Scientist: The target is a bacterial type IV restriction endonuclease Mrr domain-containing protein: MGKGLEFQINQHNKRIRKELHKRLHAMDATEFEQFVGHRLLADLGFEDIEVTKRCKDGGIDVRGTLVVEEVIRIRMAVQVKKWKNNVGTETVQQVRGSLGTHEQGLIITTGDFSPRARAEAARPNAVPVALMNGEQLVAILADKQIGITRNSHDIFELVDADELADSSA

The starting binder is a nanobody, numbered sequentially along its chain: EVQLVESGGGLVQPGGSLRLSCAASDYSISRLSVGWYRQAPGKGREFVAAITTEGITSYADSVKGRFTISRDNSKNTVYLQMNSLRAEDTAVYYCAASPEEYDYKIYWGQGTQVTVSS

Co-folded model of the target and the binder:
């Protein structure tokens, strides 16, 4: 594949991902929570999804059961943040403190996580809290073609002239 | 105001090693949680590794076992030792830091290029 063409495609896709990211930031906060619960998480294999009323459940916005290979069922408590600022350690600790019996935590943000928050989420001897930042969120949406359409095109390249002349290949 | 300068990037063959450095100025690194992030062409910025003021580390799954983050407070520097490098590790690597007392603010370095290619 030509290096110039691949570069242009990568730059275009980067721009499209940035535009999707901006659209997510612009969504109403309540609509964003519904979108995450009923479009994103459902498509990721969550069942029994419940989008909770605002501020009623210790900061948890969505609950559901993640089902893996039809065998493993994990109760999940999800906090959703639609903001440009970074998620800090306090949010990770609040989610962990709000988990019910046998629940695992997930934080989804349109922004990012501080280095300290990421280390806190993975702290040994504490319940893990999974983290999804805005870049990962946009990548998953693009892969699932939610808000983005994927197109494929053939790229033709010539073989060397010597290969064409060599009919024994 | 925290200022970060990355160094140690370069061109390396697959399977090779590099050590990135992130030096802080105008702030003691002993009071910073520091992370490394990377951005490949056409991709979004991706988390790589982080280390807290207490030395607790976290790694992205894609680099576990190959990369090691460490801190040397006496040199006001955080390191990322990258071993068994692969083509997909090619990216601009950024150092990012957040003060312990207000970690919603992230200070970014300028980035250093790492290229893994034959």
């Amino acid at each position: 594949m030509g290096k110039g063409l691949e570069f242009q495609i990568n730059q275009h896709n980067k721009r499209i991902r940035k535009e999707l990211h901006k659209r997510l930031h612009a969504m109403d906060a309540t609509e964003f929570e519904q979108f995450v619960g009923h479009r994103l998480l459902a498509d990721l294999g969550f069942e029994d999804i419940e989008v909770t009323k605002r501020c009623k459940d210790g900061g948890i916005d969505v609950r559901g059961t993640l089902v893996v290979e039809e065998v493993i069922r994990i109760r999940m408590a999800v906090q959703v943040k639609k903001w440009k600022n970074n998620v800090g350690t306090e949010t990770v600790q609040q989610v962990r403190g709000s988990l019910g019996t046998h629940e695992q935590g997930l934080i989804i943000t349109t922004g990012d996580f501080s280095p300290r928050a990421r280390a806190e989420a993975a702290r040994p001897n504490a319940v893990p809290v999974a983290l999804m930042n805005g870049e990962q969120l946009v990548a998953i949406l693009a892969d699932k073609q939610i808000g983005i359409t994927r197109n494929s095109h053939d790229i033709f390249e010539l073989v060397d002239a010597d290969e064409l002349a060599d009919s024994s290949a | 105001e925290v200022q970060l300068v990355e160094s140690g990037g370069g061109l390396v063959q697959p399977g090779g090693s590099l050590r990135l450095s992130c030096a802080a100025s105008d702030y003691s690194i002993s009071r910073l949680s520091v992370g490394w992030y990377r951005q490949a062409p056409g991709k979004g910025r991706e988390f790589v590794a982080a280390i807290t003021t207490e030395g607790i580390t976290s790694y992205a799954d894609s680099v576990k076992g190959r990369f090691t983050i460490s801190r040397d407070n006496s040199k006001n520097t955080v390191y990322l030792q990258m071993n068994s490098l692969r083509a997909e590790d090619t990216a601009v690597y950024y150092c990012a830091a957040s003060p312990e007392e207000y970690d919603y603010k992230i200070y970014w370095g300028q980035g250093t290029q790492v290229t893994v290619s034959s």

Where do they meet?

Colleague: Mainly at the target's Phe113 and Ser114, the following helix from Pro115, and Arg123, with Asn86, Gly88 and Thr89 alongside. The binder uses all three CDR loops and framework residues, including Tyr37 and Phe47. Structures and binding changes here are computed, with none confirmed by measurement. Each step is compared with the parent, the best design so far.

Scientist: Start with D103T. The binder's Asp103, in CDR3, hydrogen-bonds to the target's Thr89 and Ser114 and rests against Gly88 and Arg116. What is the expected outcome?

Colleague: Binding is likely much impaired, and no reliable complex emerges. Threonine is uncharged and branches near the backbone, so it probably cannot reproduce the carboxylate's hydrogen bonds.

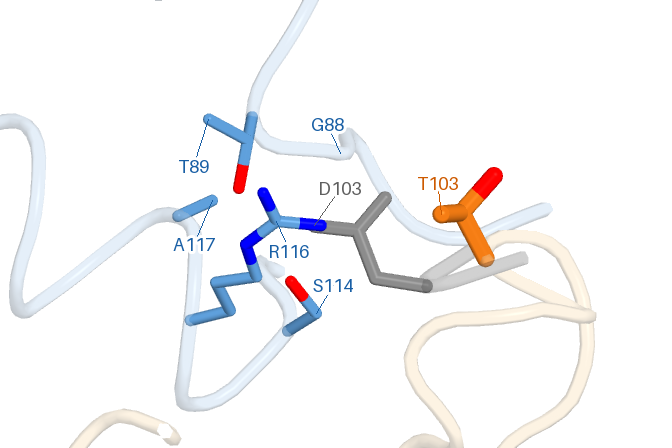
D103T on the parent's pose near target Thr89 and Ser114, with the old side chain gray, the new one orange and target residues blue. Each close-up shows one of several predicted models, with close polar atoms joined by dashes; a bond that most other predictions lack is treated as absent in the text.

Scientist: S28T changes a CDR1 serine with no steady target contact. Does it bind more tightly?

Colleague: No, predicted binding is essentially unchanged. Threonine makes no lasting contact either, so the parent keeps its serine.

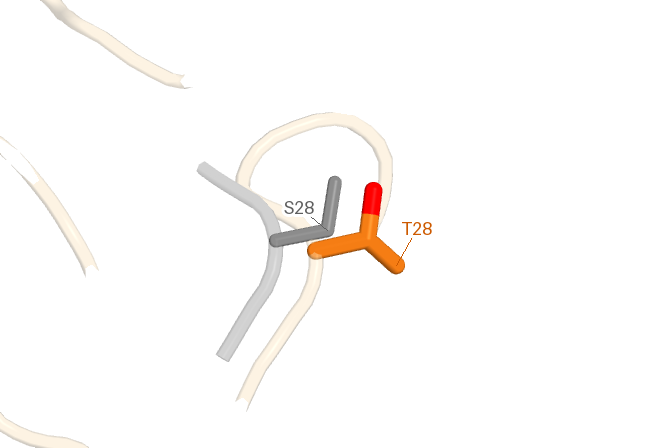
S28T, with no target residue close enough to draw.

Scientist: Now S28T with S58D. The binder's Ser58, in CDR2, lies against the target's Ala119. What does the pair do?

Colleague: It weakens predicted binding sharply, leaving the placement uncertain. Since S28T alone is neutral, S58D is the likely cause. A charge may be costly against alanine's methyl group.

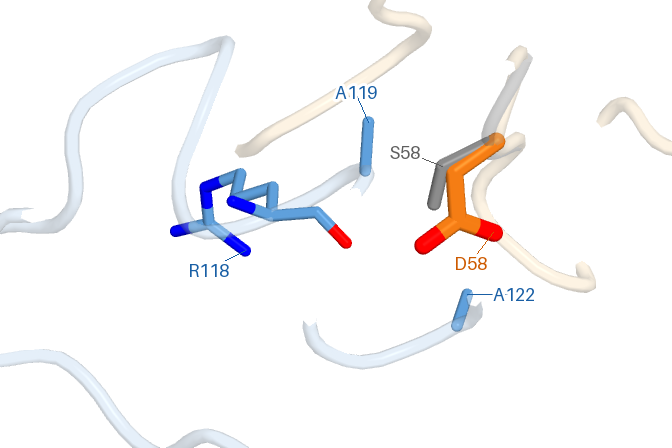
S58D on the parent's pose, near target Arg118, Ala119 and Ala122.

Scientist: S33W with D103Y replaces a CDR1 serine touching the target's Pro115 and Arg116, along with the hydrogen-bonding aspartate. Weaker or stronger?

Colleague: Far weaker in the prediction, with no dependable pose. Two aromatic rings may crowd the site, though their effects cannot be separated.

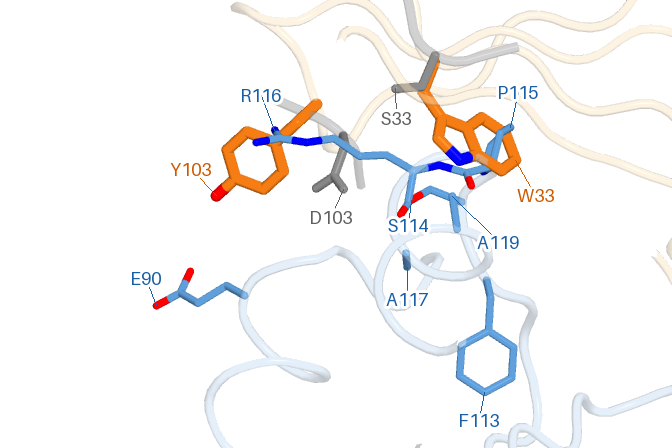
S33W and D103Y on the parent's pose, near target Ser114, Pro115 and Arg116.

Scientist: What would you expect from S58R alone, at the serine beside the target's Ala119?

Colleague: Probably much weaker binding, and the complex is poorly defined. With both aspartate and arginine faring badly, I infer that this spot dislikes added bulk or charge of either sign.

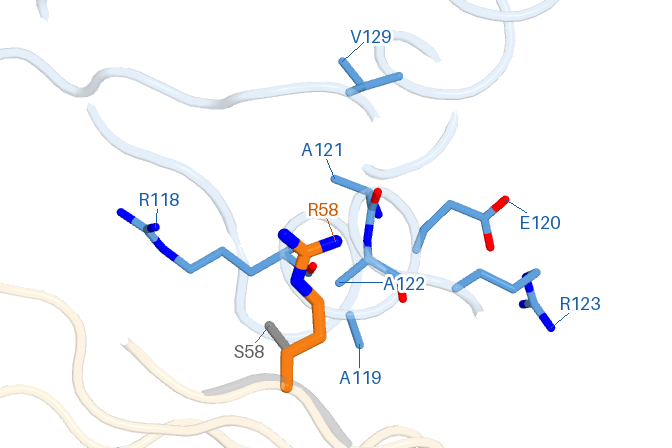
S58R on the parent's pose, near target Arg118, Ala119, Ala122 and Arg123.

Scientist: Next are A96K and D103P. The binder's Ala96 grazes the target's Pro115, while Asp103 bonds to Thr89 and Ser114. Plainly, help or harm?

Colleague: Considerable predicted harm, with no trustworthy fit. Lysine may need too much room, and proline lacks both the carboxylate and a backbone NH. Either could be responsible.

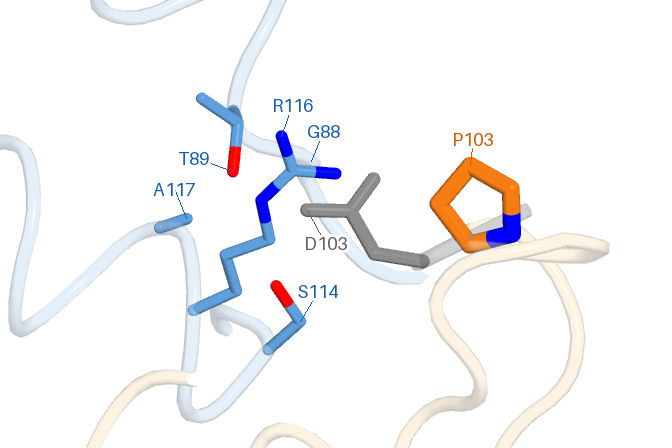
D103P on the parent's pose, near target Thr89, Ser114 and Arg116.

Scientist: Give me the outlook for V34A with S98K. The binder's Val34 brushes the target's Pro115, and Ser98 lightly contacts Ser114, Pro115 and Arg116.

Colleague: Likely far worse than the parent, without a settled pose. Lysine could repel Arg116, or trimming the valine could loosen the nanobody's core.

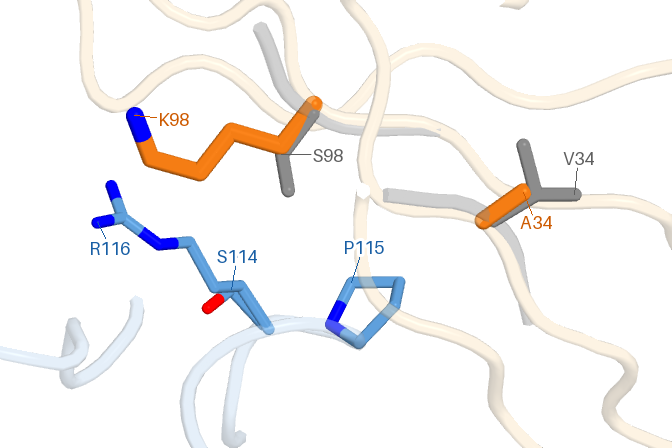
V34A and S98K on the parent's pose, near target Ser114, Pro115 and Arg116.

Scientist: D103L alone replaces the aspartate bonded to the target's Thr89 and Ser114. Is binding tighter?

Colleague: No, it is predicted to be much weaker, with no convincing placement. Leucine branches like aspartate but its side chain cannot hydrogen-bond, suggesting that shape alone is insufficient.

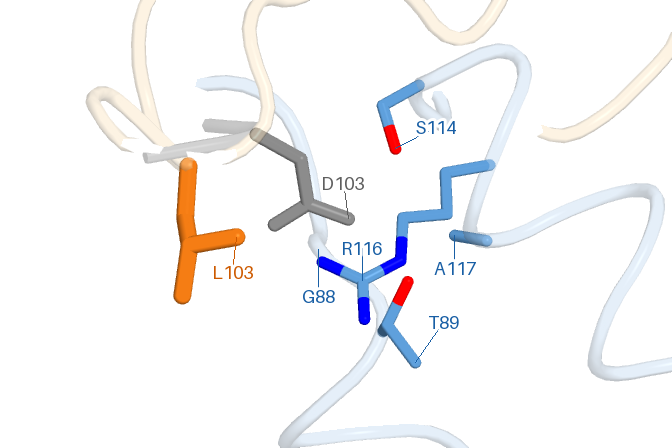
D103L on the parent's pose, near target Gly88, Thr89 and Ser114.

Scientist: S58A removes the hydroxyl from the serine against the target's Ala119. What does that do?

Colleague: It strengthens predicted binding, and this becomes the parent. Ala58 lightly touches the target's Arg118, Ala119 and Ala122, while the binder's Ser33 loses its packing against Pro115. Such faint contacts explain little, but a small nonpolar group plausibly suits this alanine-rich helix face, where larger, charged ones do not.

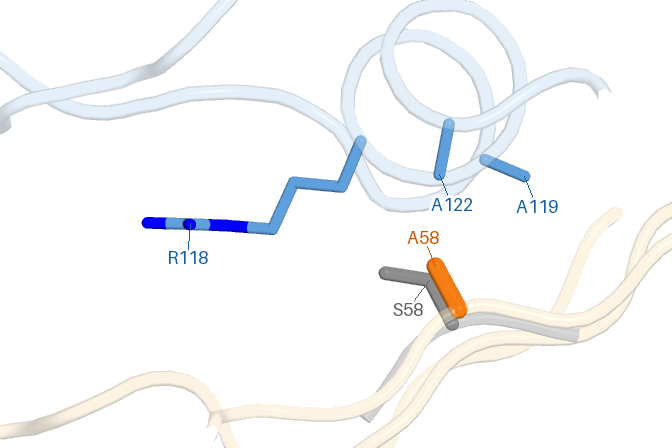
S58A near target Arg118, Ala119 and Ala122.

Scientist: On that parent, take G35F with S98P. Both original residues skim the target's Pro115, and Ser98 also reaches Ser114 and Arg116. Weaker or stronger?

Colleague: Much weaker, as modelled, and the docking is unclear. Phenylalanine may fill space that Pro115 needs, or proline may distort CDR3.

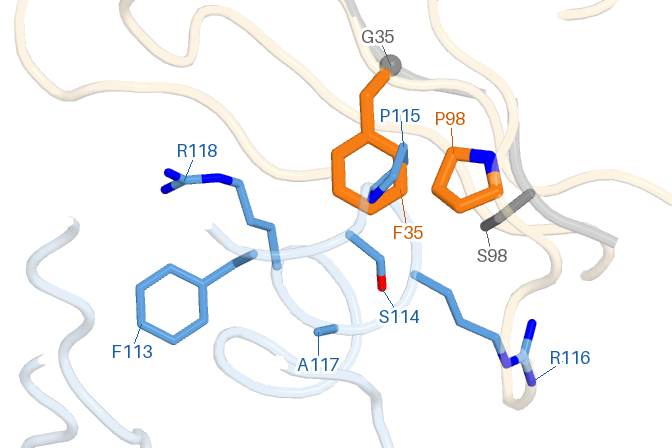
G35F and S98P on the parent's pose, near target Phe113, Pro115 and Arg116.

Scientist: What do you expect of S33Q with D103L? The binder's Ser33 now leans on the target's Arg116, and Asp103 still bonds to Thr89 and Ser114.

Colleague: Probably a large loss of binding, with no credible complex. D103L alone is enough to do that in the starting design, so we learn only that glutamine does not rescue it.

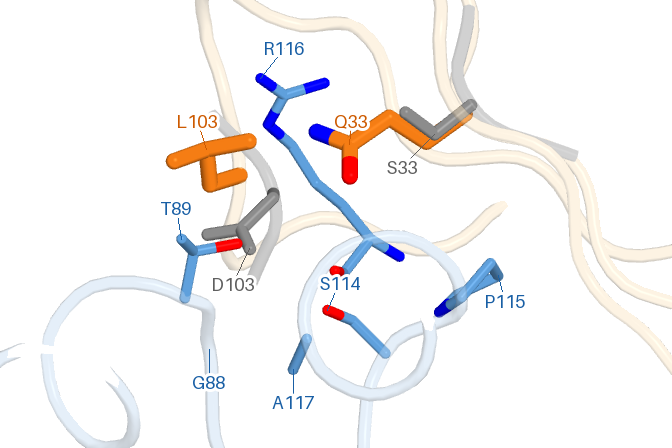
S33Q and D103L on the parent's pose, near target Thr89, Ser114 and Arg116.

Scientist: A50E and T53I are both in CDR2. Ala50 sits against the target's Pro115, and Thr53 just reaches Arg116. Do they help or harm?

Colleague: They harm predicted binding badly, and no pose is reliable. Burying glutamate against a proline ring could be costly, but isoleucine may share the blame.

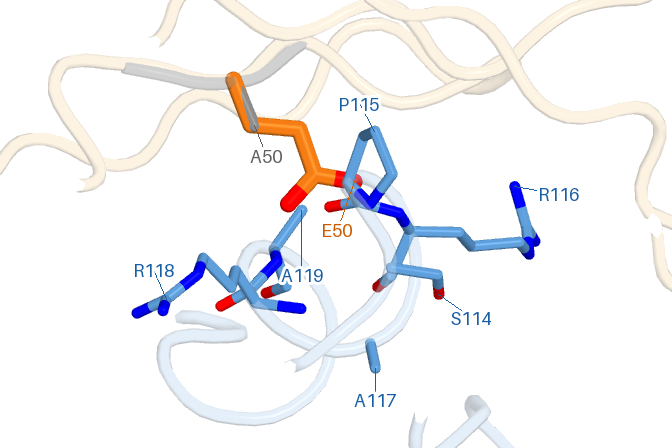
A50E on the parent's pose, near target Pro115, Arg118 and Ala119.

Scientist: What is the forecast for V34P with D103M, changing the valine near the target's Pro115 and the aspartate bonded to Thr89 and Ser114?

Colleague: Binding is likely severely impaired, with the arrangement unresolved. Methionine is a poor substitute for a carboxylate, and proline may also disrupt the binder's strand.

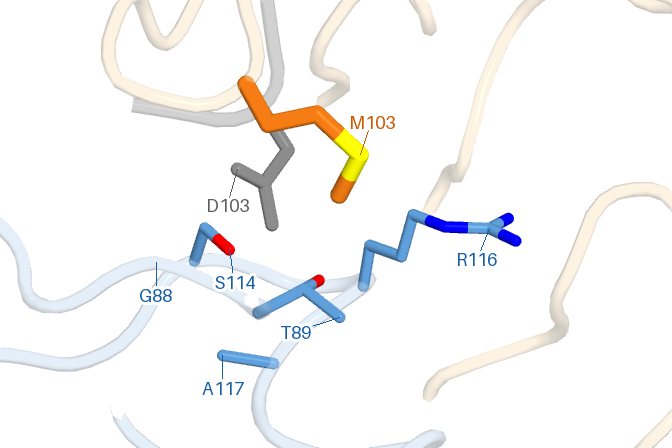
D103M on the parent's pose, near target Gly88, Thr89 and Ser114.

Scientist: Consider T52S with S98N. The binder's Thr52 grazes the target's Arg116 and Ala119, and Ser98 grazes Ser114 through Arg116. Does this variant bind more tightly?

Colleague: Yes, it is predicted to, and both mutations join the parent. Asn98 hydrogen-bonds to the backbone of Arg116, Ser52 keeps only a light touch on Ala119, and the binder's Ser33 regains Pro115. The new bond is a plausible reason, although neither mutation is isolated.

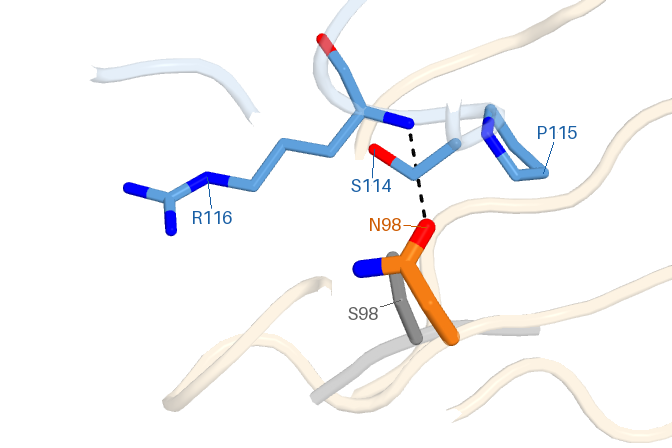
S98N near target Ser114, Pro115 and Arg116.

Scientist: What do G35I and I56N do? The binder's Gly35 is in faint contact with the target's Pro115, and Ile56 lies against Ala119 and Arg123.

Colleague: They greatly weaken predicted binding, leaving the orientation in doubt. Isoleucine at 35 may crowd Pro115, as phenylalanine might, while asparagine at 56 gives up a nonpolar surface. Either could account for it.

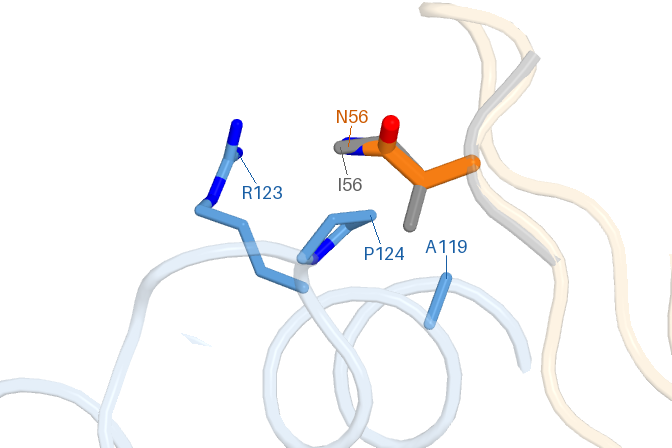
I56N on the parent's pose, near target Ala119, Arg123 and Pro124.

Scientist: Now S33A with D103G. Ser33 contacts the target's Pro115 and Arg116, while Asp103 bonds to Thr89 and touches Gly88 and Arg116. Weaker or stronger?

Colleague: Far weaker by prediction, with no firm placement. Both residues shrink, so crowding is unlikely. Losing the carboxylate fits the earlier results, though S33A may contribute.

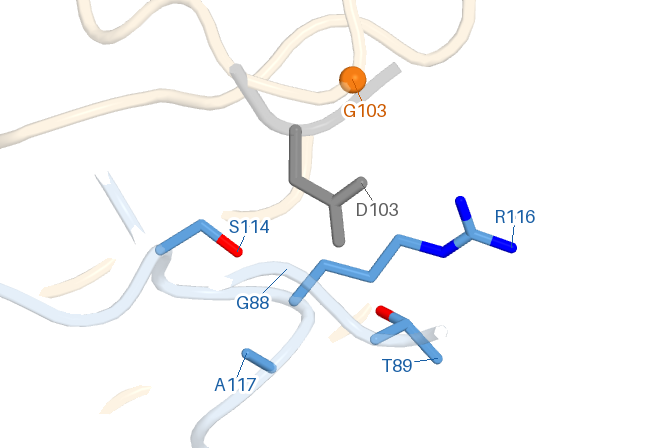
D103G on the parent's pose, near target Gly88, Thr89 and Arg116.

Scientist: N98D changes the asparagine bonded to the backbone of the target's Arg116. What effect do you expect, if any?

Colleague: Probably stronger binding, so it is kept. Asp98 retains that bond and adds packing against Pro115, while the binder's Ile106 loses its own Pro115 contact. A negative charge probably suits the exposed backbone NH groups at the start of a helix, particularly beside an arginine.

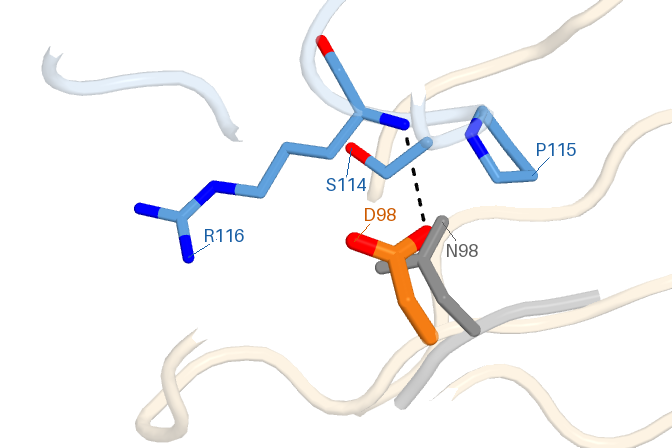
N98D near target Ser114, Pro115 and Arg116.

Scientist: Which design is best overall?

Colleague: The one carrying T52S, S58A and Asp98, predicted to bind far better than the start: EVQLVESGGGLVQPGGSLRLSCAASDYSISRLSVGWYRQAPGKGREFVAAISTEGITAYADSVKGRFTISRDNSKNTVYLQMNSLRAEDTAVYYCAADPEEYDYKIYWGQGTQVTVSS

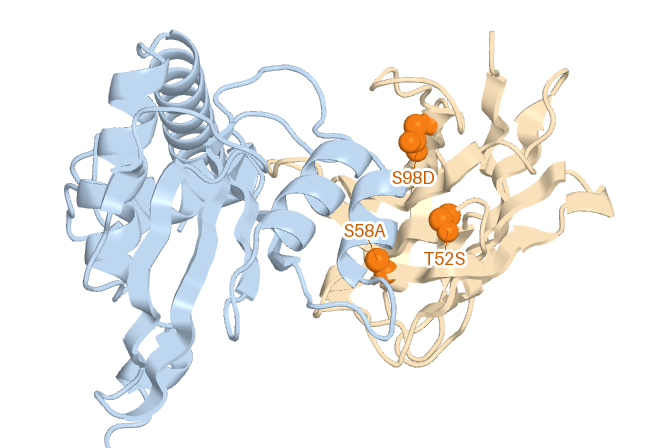
The whole final complex, with the target pale blue, the binder pale orange and side chains differing from the start as orange spheres.

Scientist: So what does this target want from a binder?

Colleague: The predictions favor a close fit around its Pro115 and Arg116. The binder's small Ser33 and Ala50 sit against that proline, while Asp98 and the backbone of Glu100 hydrogen-bond to Arg116. Along the helix, they favor alanine at binder position 58, with nonpolar Ile56 against the target's Ala119 and Arg123, and Glu54 forming a salt bridge to Arg123. The binder's Tyr37 bonds to the target's Phe113 backbone, Phe47 rests on Arg118, and Ile106 covers Asn86 and Ser114.

They also favor keeping the binder's Asp103, since every variant replacing it fares badly. It has no steady contact in the final model, however, so its early hydrogen bonds may not be the whole explanation. They argue against long or charged side chains at 58. Bulk at 33, 35, 50 or 96, and lysine or proline at 98, also look best avoided, though that evidence comes only from paired mutations.